Side-chain changes in a minibinder against a Herbaspirillum DUF4123 protein

The target, a DUF4123 domain-containing protein, had this sequence: MSASLLHGRIKALPKPLPGEHLHVLVDGFQYAEMNLPARLAEQPGAQALFAGTEEESLKEDGPWLLAVQLQSEALCRDLLALEQCKPAVSWIYAALGTAELAAHLKARLDMRLPDGRSALVRFWDPRVLATLAQRLDEAQRLVFFDSLREWHFLLDGRPVHIGRDHD

The starting binder had 82 residues: MIDFSEYIKDFTEKEKEVFEKVAKKIEEGKIDVREELKKAVKELVPPEEAPKIFLKIHNKYFTEFKFIEKLLKENKFIKFPQ

In silico complex, binder last:
């Protein structure tokens, strides 16, 4: 991946505020399809969001959460390349450590329906995430995006972000 | 009923079998897609292939946005666990 592609996307992703961390959320299935050299499970501090859930057996191919400051430049470049060609990557700004953010996201994997059913919510797919941001009511948005300042992703190649924005 | 034939035309025969078994359950009106897909994969697919086939098919049910939009439209009082 060229340095110019990395440089362009990095300029569009602002630096975290003081006290914040930047995390990247990666679809492990689509990451594996790219045959990239690094294994997400081996990265420092990596959290598989399916670990400890009903989807435990799927965890390697599920969503992975990584603290960007702990990752190599090479991996970050590969994730930026993946973002450009697949709906598999998003970036989260929050004043949460990786374990706390992982627990926050794990709690949002299940959407409880009024009839008692539950649905696995694929928020690690930017297309689903955009639909949630558009369709959740104000109270649901506050709960879903609680403690997250901004969530950045590409939608049809265009940078967008959503957040806990009351206005 | 959503017609998925164009969306699964490139699936293997096994993947189509799993997808269609779940789709039939959806038509019968008792649907938890996650649970029916887990059952179908366990019944029809070797364990070493099960995770990728589950996620591929779950993606097709939800990645086209029709299912997530339909769920939100039909269930506007949805709650997320705390």
């Amino acid at each position: 991946m060229s340095a110019s592609l990395l440089h362009g996307r990095i300029k569009a992703l602002p630096k975290p505020l003081p006290g914040e961390h930047l995390h990247v959320l990666v679809d492990g299935f689509q990451y594996a399809e790219m045959n990239l050299p690094a294994r997400l499970a081996e990265q420092p501090g990596a959290q598989a969001l399916f670990a400890g859930t009903e989807e435990e057996s799927l965890k390697e191919d599920g969503p992975w959460l990584l603290a960007v400051q702990l990752q190599s430049e090479a991996l970050c470049r590969d994730l930026l390349a993946l973002e450009q060609c697949k709906p598999a990557v998003s970036w989260i700004y929050a004043a949460l450590g990786t374990a706390e953010l992982a627990a926050h996201l794990k709690a949002r994997l299940d959407m409880r329906l009024p009839d008692g059913r539950s649905a696995l919510v694929r928020f690690w797919d930017p297309r689903v995430l955009a639909t949630l941001a558009q369709r959740l009511d104000e109270a649901q948005r506050l709960v879903f995006f609680d403690s997250l300042r901004e969530w950045h992703f590409l939608l049809d190649g265009r940078p967008v972000h959503i957040g806990r924005d009351h206005d | 009923m959503i017609d998925f034939s164009e969306y699964i035309k490139d699936f293997t025969e096994k993947e189509k079998e799993v997808f269609e078994k779940v789709a039939k359950k959806i038509e019968e009106g008792k649907i938890d897609v996650r649970e029916e897909l887990k059952k179908a994969v366990k019944e029809l697919v070797p364990p070493e292939e099960a995770p990728k086939i589950f996620l591929k098919i779950h993606n097709k049910y939800f990645t086209e946005f029709k299912f997530i939009e339909k769920l939100l439209k039909e269930n506007k009082f949805i709650k997320f666990p705390q």

The site on the target combined an acidic patch (Glu54, Glu55, Asp110), a region around Phe29, Leu58 and Asp61, and a hydrophobic surface around Met111, Leu132 and Phe144. All structures and binding outcomes here came from prediction, not measurement.

Each variant was compared with the reference, the best design up to that point. Changed residues are always the binder's, and the partners they touch are the target's.

1. We begin with alanine in place of Thr63, tyrosine in place of Phe65 and tryptophan in place of Phe77. Thr63 had hydrogen-bonded to Asp125, Phe65 had no stable partner, and Phe77 grazed Gln140. With these changes, predicted affinity stayed about level, and the reference stood. The new side chains made only marginal contact, so the hydrogen bond was probably dispensable.

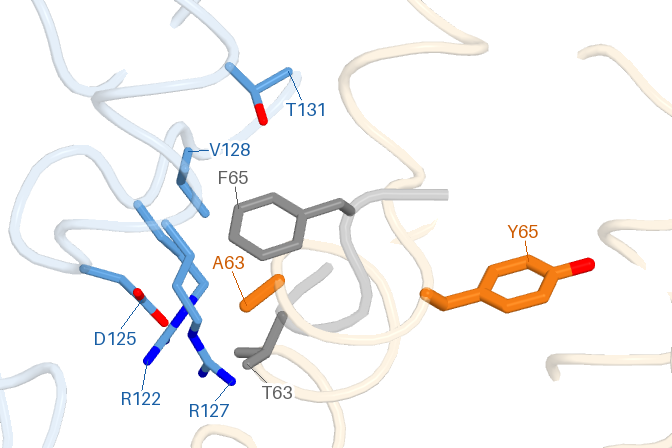
Alanine in place of Thr63 and tyrosine in place of Phe65, with target Asp125 and Arg127; old side chains are gray, new ones orange and target residues blue. Dashes in these pictures mark polar contacts in a single prediction; only those that persist from model to model count as bonds in the text.

2. Next came glycine in place of Asn59, which had hydrogen-bonded to Arg122, and glutamate in place of Phe77, at the edge of Gln140. The variant was predicted to be strongly affinity-enhancing and became the reference. Both new residues only brushed the target, while binder Asp32 gained contacts with target Arg117 and Ala119. The binder may have settled differently, but the local contacts did not explain the gain.

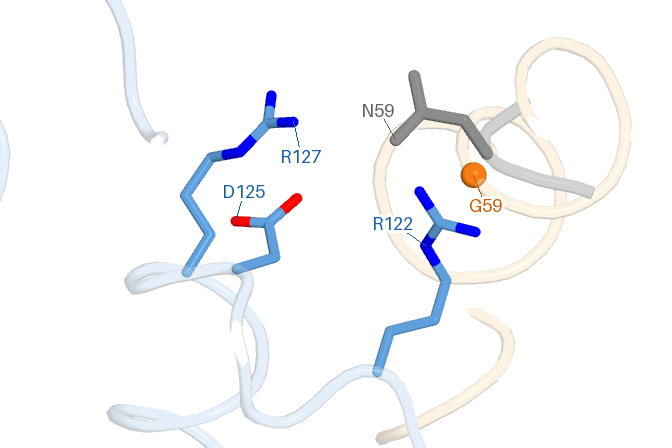
Glycine in place of Asn59, with target Arg122, Asp125 and Arg127.

3. Lysine went in place of Arg34, and phenylalanine in place of Ile68. Arg34 had formed salt bridges with the acidic patch and touched Ser118 and Leu120; Ile68 lay against Val128 and Thr131. Carrying both, the binder was impaired in predicted binding and was set aside. Phe68 reached further, and Lys34 kept the salt bridges but lost Ser118 and Leu120. Arginine's broad, flat end may offer more here than charge alone.

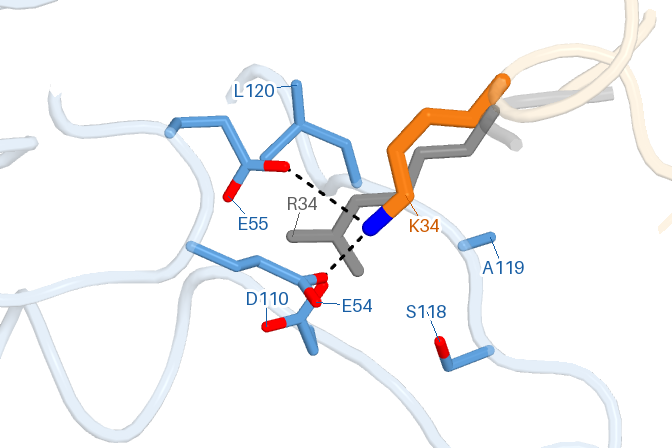
Lysine in place of Arg34, with target Glu54, Glu55, Asp110, Ser118 and Leu120.

4. This variant had valine in place of Ile31, phenylalanine in place of Ile68 and phenylalanine in place of Ile78. The isoleucines had touched Leu113, Val128 and Thr131, and Met111 and Gln140, respectively. The changes stabilized the modelled complex and were carried forward. Val31 made a backbone hydrogen bond with Arg117, both rings met Met111 and Leu132, and Phe78 also reached Leu136. Fuller burial of hydrophobic surface was the likely benefit, though no change was tested alone.

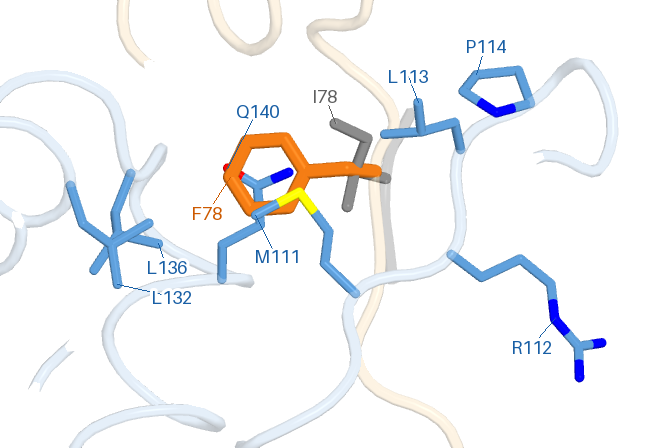
Phenylalanine in place of Ile78, with target Met111, Leu132, Leu136 and Gln140.

5. Then came threonine in place of Gly59, glutamine in place of Lys73 and leucine in place of Phe78. Gly59 had skimmed Arg122, Lys73 lay against Arg135, and Phe78 covered the hydrophobic surface. When these were applied, predicted binding went down sharply, so the reference stayed. Thr59 hydrogen-bonded to Arg122 and Gln73 removed a like-charge pairing, but Leu78 no longer reached Leu132 or Leu136. That lost packing may have outweighed any polar gain.

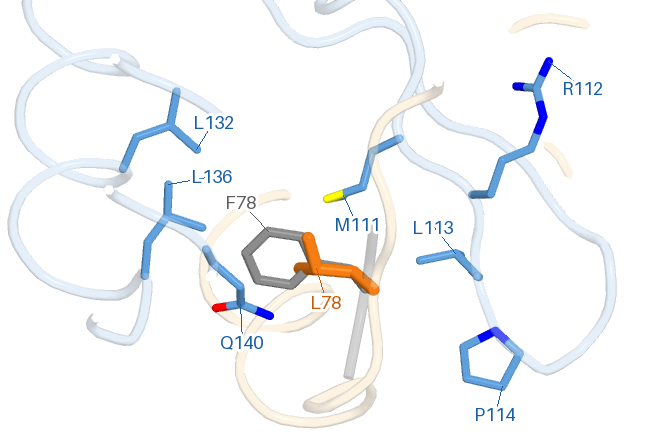
Leucine in place of Phe78, with target Met111, Leu132, Leu136 and Gln140.

6. Isoleucine returned in place of Phe68, which had touched Met111, Val128, Thr131 and Leu132, and phenylalanine in place of Glu77, which grazed Pro114 and Gln140. With this pair, expected affinity decreased greatly, and neither was kept. Ile68 held only Thr131, and Phe77 found no lasting partner. The smaller side chain at 68 probably left a gap, although an unpartnered ring at 77 could also have cost something.

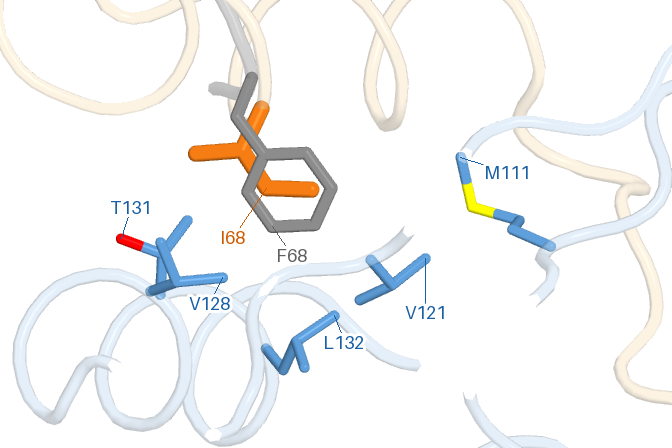
Isoleucine in place of Phe68, with target Met111, Val128, Thr131 and Leu132.

7. Tyrosine went in place of Phe62, which had rested on Arg122, and tryptophan in place of Glu64, which just reached Arg127. The prediction marked this variant as affinity-lowering, and the reference stood. Tyr62 added packing and a hydrogen bond to the backbone of Leu120, while Trp64 made no consistent contact. Those contacts did not account for the decline.

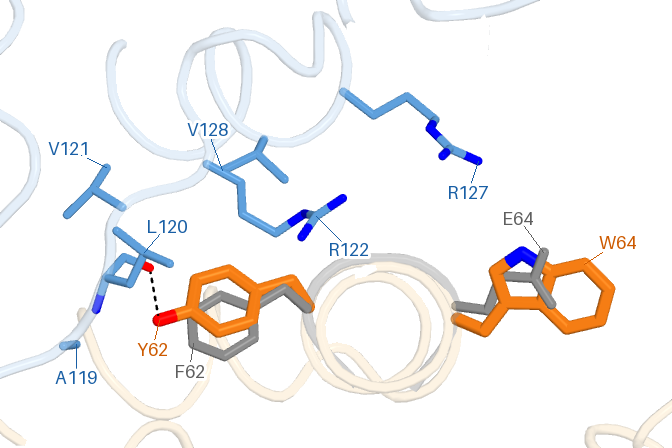
Tyrosine in place of Phe62 and tryptophan in place of Glu64, with target Leu120, Arg122 and Arg127.

8. Here we had leucine in place of Arg34, the partner of the acidic patch, and arginine in place of Lys73, beside Arg135. Relative to the reference, the binder was badly impaired in modelled binding and was dropped. Leu34 kept only Leu120, and Arg73 still faced a like charge. Leaving the acidic patch without this positive partner was the likeliest cause.

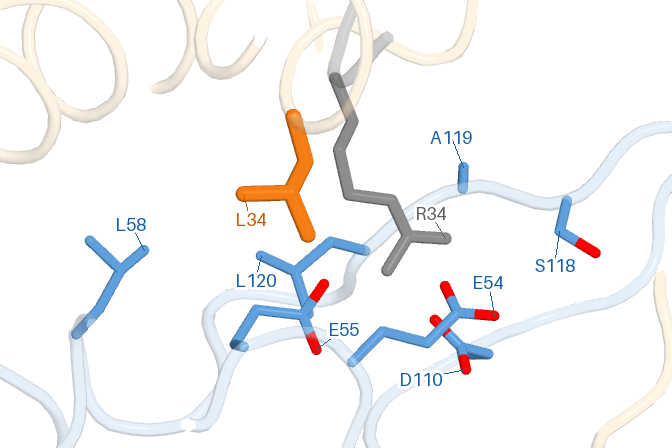
Leucine in place of Arg34, with target Glu54, Glu55, Asp110 and Leu120.

9. Phenylalanine went in place of Leu55, which had touched Leu58, Asp61 and Arg122, and aspartate in place of Phe62, also against Arg122. Together they were predicted to stabilize the complex, giving a new reference. Phe55 nestled among Phe29, Phe50, Leu58, Asp61, Gly62 and Trp124, and Asp62 stayed against Arg122 without a salt bridge. Filling that aromatic pocket plausibly drove the gain, though the aspartate may have contributed.

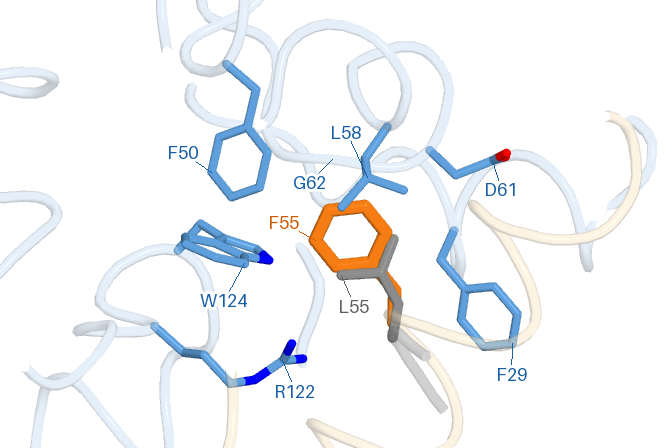
Phenylalanine in place of Leu55, with target Phe29, Phe50, Leu58 and Trp124.

10. Next were tyrosine in place of Phe78 and valine in place of Phe80. Both rings had covered Met111, Leu132 and Leu136, with Phe80 extending to Arg108, Val143 and Phe144. Once these were applied, computed binding fell steeply, and the reference remained. Tyr78 lost Leu132, Val80 kept only Val143 and Phe144, and binder Lys79 lost its backbone hydrogen bond with target Arg112. Less nonpolar bulk probably loosened the whole loop.

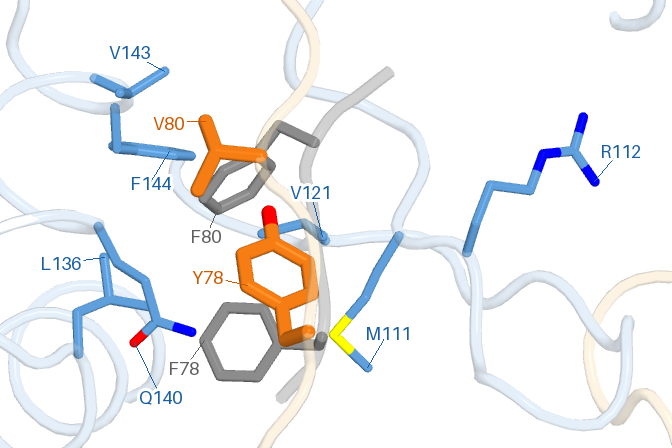
Tyrosine in place of Phe78 and valine in place of Phe80, with target Met111, Leu136, Val143 and Phe144.

11. Aspartate went in place of Glu69, which had touched Thr131 and formed a salt bridge with Arg135, and isoleucine in place of Pro81, which brushed Ala107 and Asp110 through Arg112. With these changes, predicted affinity decreased, and both were discarded. Asp69 kept its partners and Ile81 remained peripheral, but binder Phe78 and Phe80 each lost some packing. The shorter acid may have tugged the binder slightly out of position.

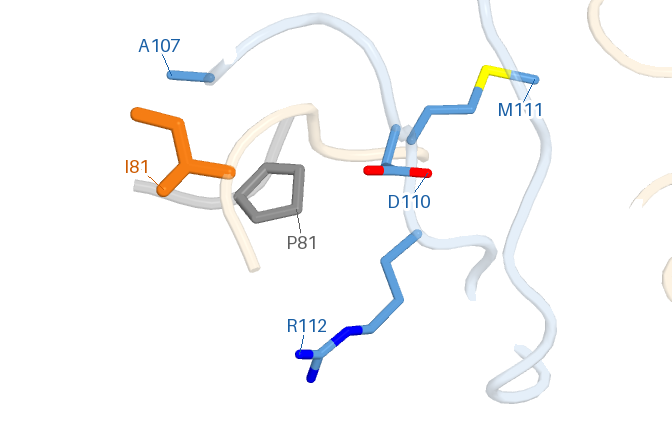
Isoleucine in place of Pro81, with target Ala107, Asp110, Met111 and Arg112.

12. Isoleucine in place of the peripheral Pro81 appeared again, now with glutamate in place of Lys79, whose backbone had paired with Arg112. The variant was predicted to be affinity-preserving, leaving the reference as it was. Glu79 kept that pairing, which needs no particular charge. Ile81 gained packing and a backbone bond to Asp110, perhaps offset by contacts lost at binder Phe78 and Phe80.

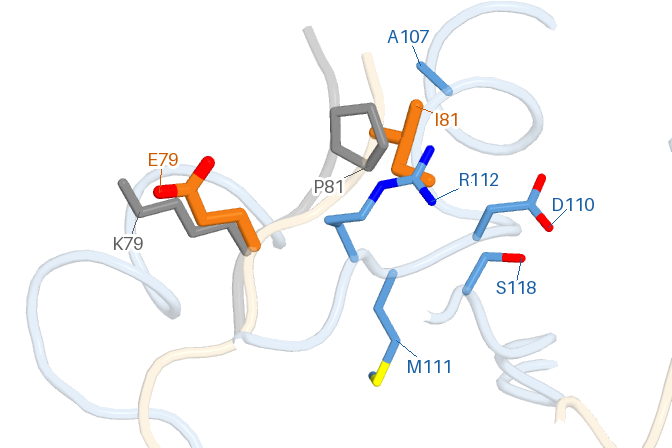
Isoleucine in place of Pro81 and glutamate in place of Lys79, with target Asp110, Met111 and Arg112.

13. This variant put glutamate in place of Phe55, glutamine in place of Lys73 and glutamine in place of Lys76. Phe55 had filled the aromatic pocket, Lys73 touched Arg135, and Lys76 made a backbone hydrogen bond with Gln140. Carrying these, the binder was severely impaired in predicted binding and was not retained. It shifted on the target, with Glu55 near the like-charged target Glu33 and the glutamines making only faint contact. A carboxylate probably suited neither the pocket's rings nor its Asp61.

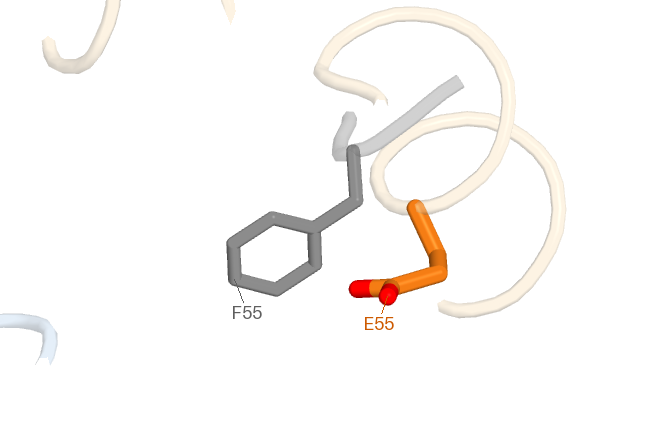
Glutamate in place of Phe55, with the old binder laid onto the new pose and no target residue near enough to draw.

14. Leucine went in place of Lys52, tyrosine in place of Phe78 and histidine in place of Phe80. Lys52 had touched Phe29 and formed a salt bridge with Asp61, and the rings covered the hydrophobic surface. The changes greatly destabilized the modelled complex, and the reference held. The binder could not be placed reliably, so its new contacts were unknown. Removing a salt bridge while making both rings more polar may have weakened separate anchors at once.

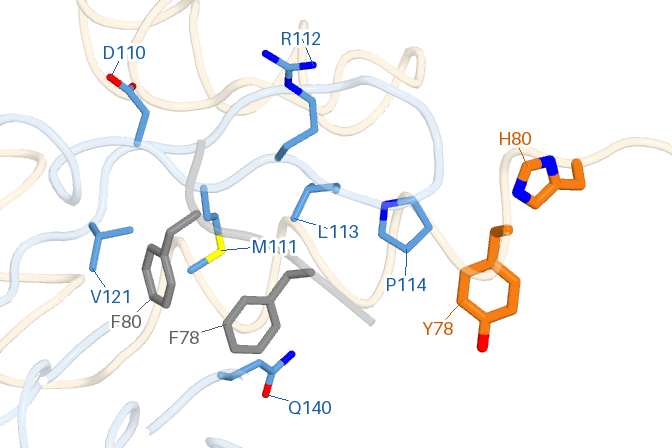
Histidine in place of Phe80 and tyrosine in place of Phe78, laid onto the earlier design's pose, with target Met111, Leu113 and Gln140.

15. Tryptophan went in place of Pro51, which had touched Leu58 and Asp61, and tyrosine in place of Asn75, which lay against Leu113 and Pro114. With these applied, predicted binding went far down, and neither was adopted. Tyr75 added hydrogen bonds to Asp115 and Arg117, but Trp51 kept only Leu58, and binder Lys30 and Val31 lost target Arg117. The added bulk may have disturbed the fit, though the contacts gave no clear answer.

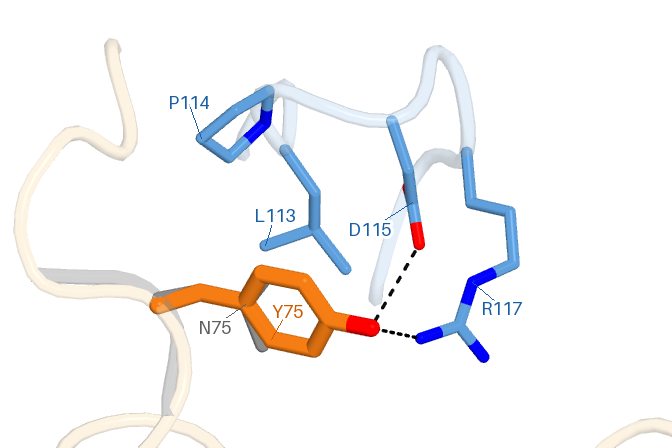
Tyrosine in place of Asn75, with target Leu113, Pro114, Asp115 and Arg117.

The best design overall was variant 9, with this sequence: MIDFSEYIKDFTEKEKEVFEKVAKKIEEGKVDVREELKKAVKELVPPEEAPKIFFKIHGKYDTEFKFFEKLLKENKEFKFPQ

It carried Val31, Phe55, Gly59, Asp62, Phe68, Glu77 and Phe78 as its changes. It was predicted to bind far better than the start, with a confidently modelled interface.

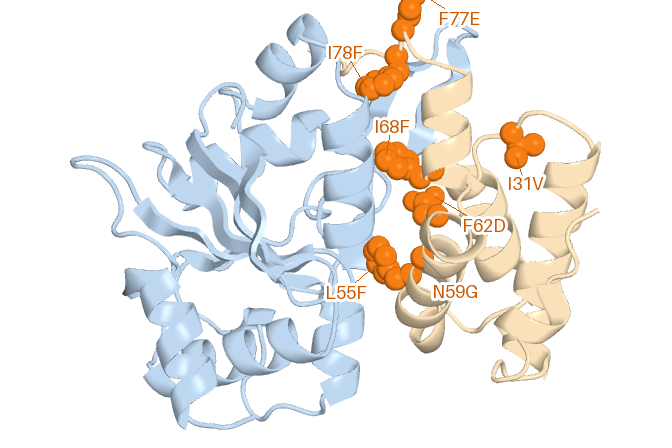
The final complex, with the target pale blue, the binder pale orange and side chains that differ from the start as orange spheres.

So what did this target want? Since changes came in groups, individual roles were inferred. The predictions favored phenylalanine at binder position 55, in the target's aromatic pocket, and at 68, 78 and 80, over the surface around target Met111 and Leu132. They favored arginine at binder position 34, facing the acidic patch, and keeping binder Lys52 and Glu69 opposite target Asp61 and Arg135. Binder positions 63 and 79 appeared tolerant, while glycine at 59 and glutamate at 77 came with a large, unexplained gain.

The predictions argued against smaller or more polar side chains at the phenylalanine anchors, against replacing binder Arg34, and against extra bulk at binder positions 51 and 75 together. New hydrogen bonds alone were a poor guide; the steadier sign was nonpolar side chains fitting the target's hydrophobic surfaces.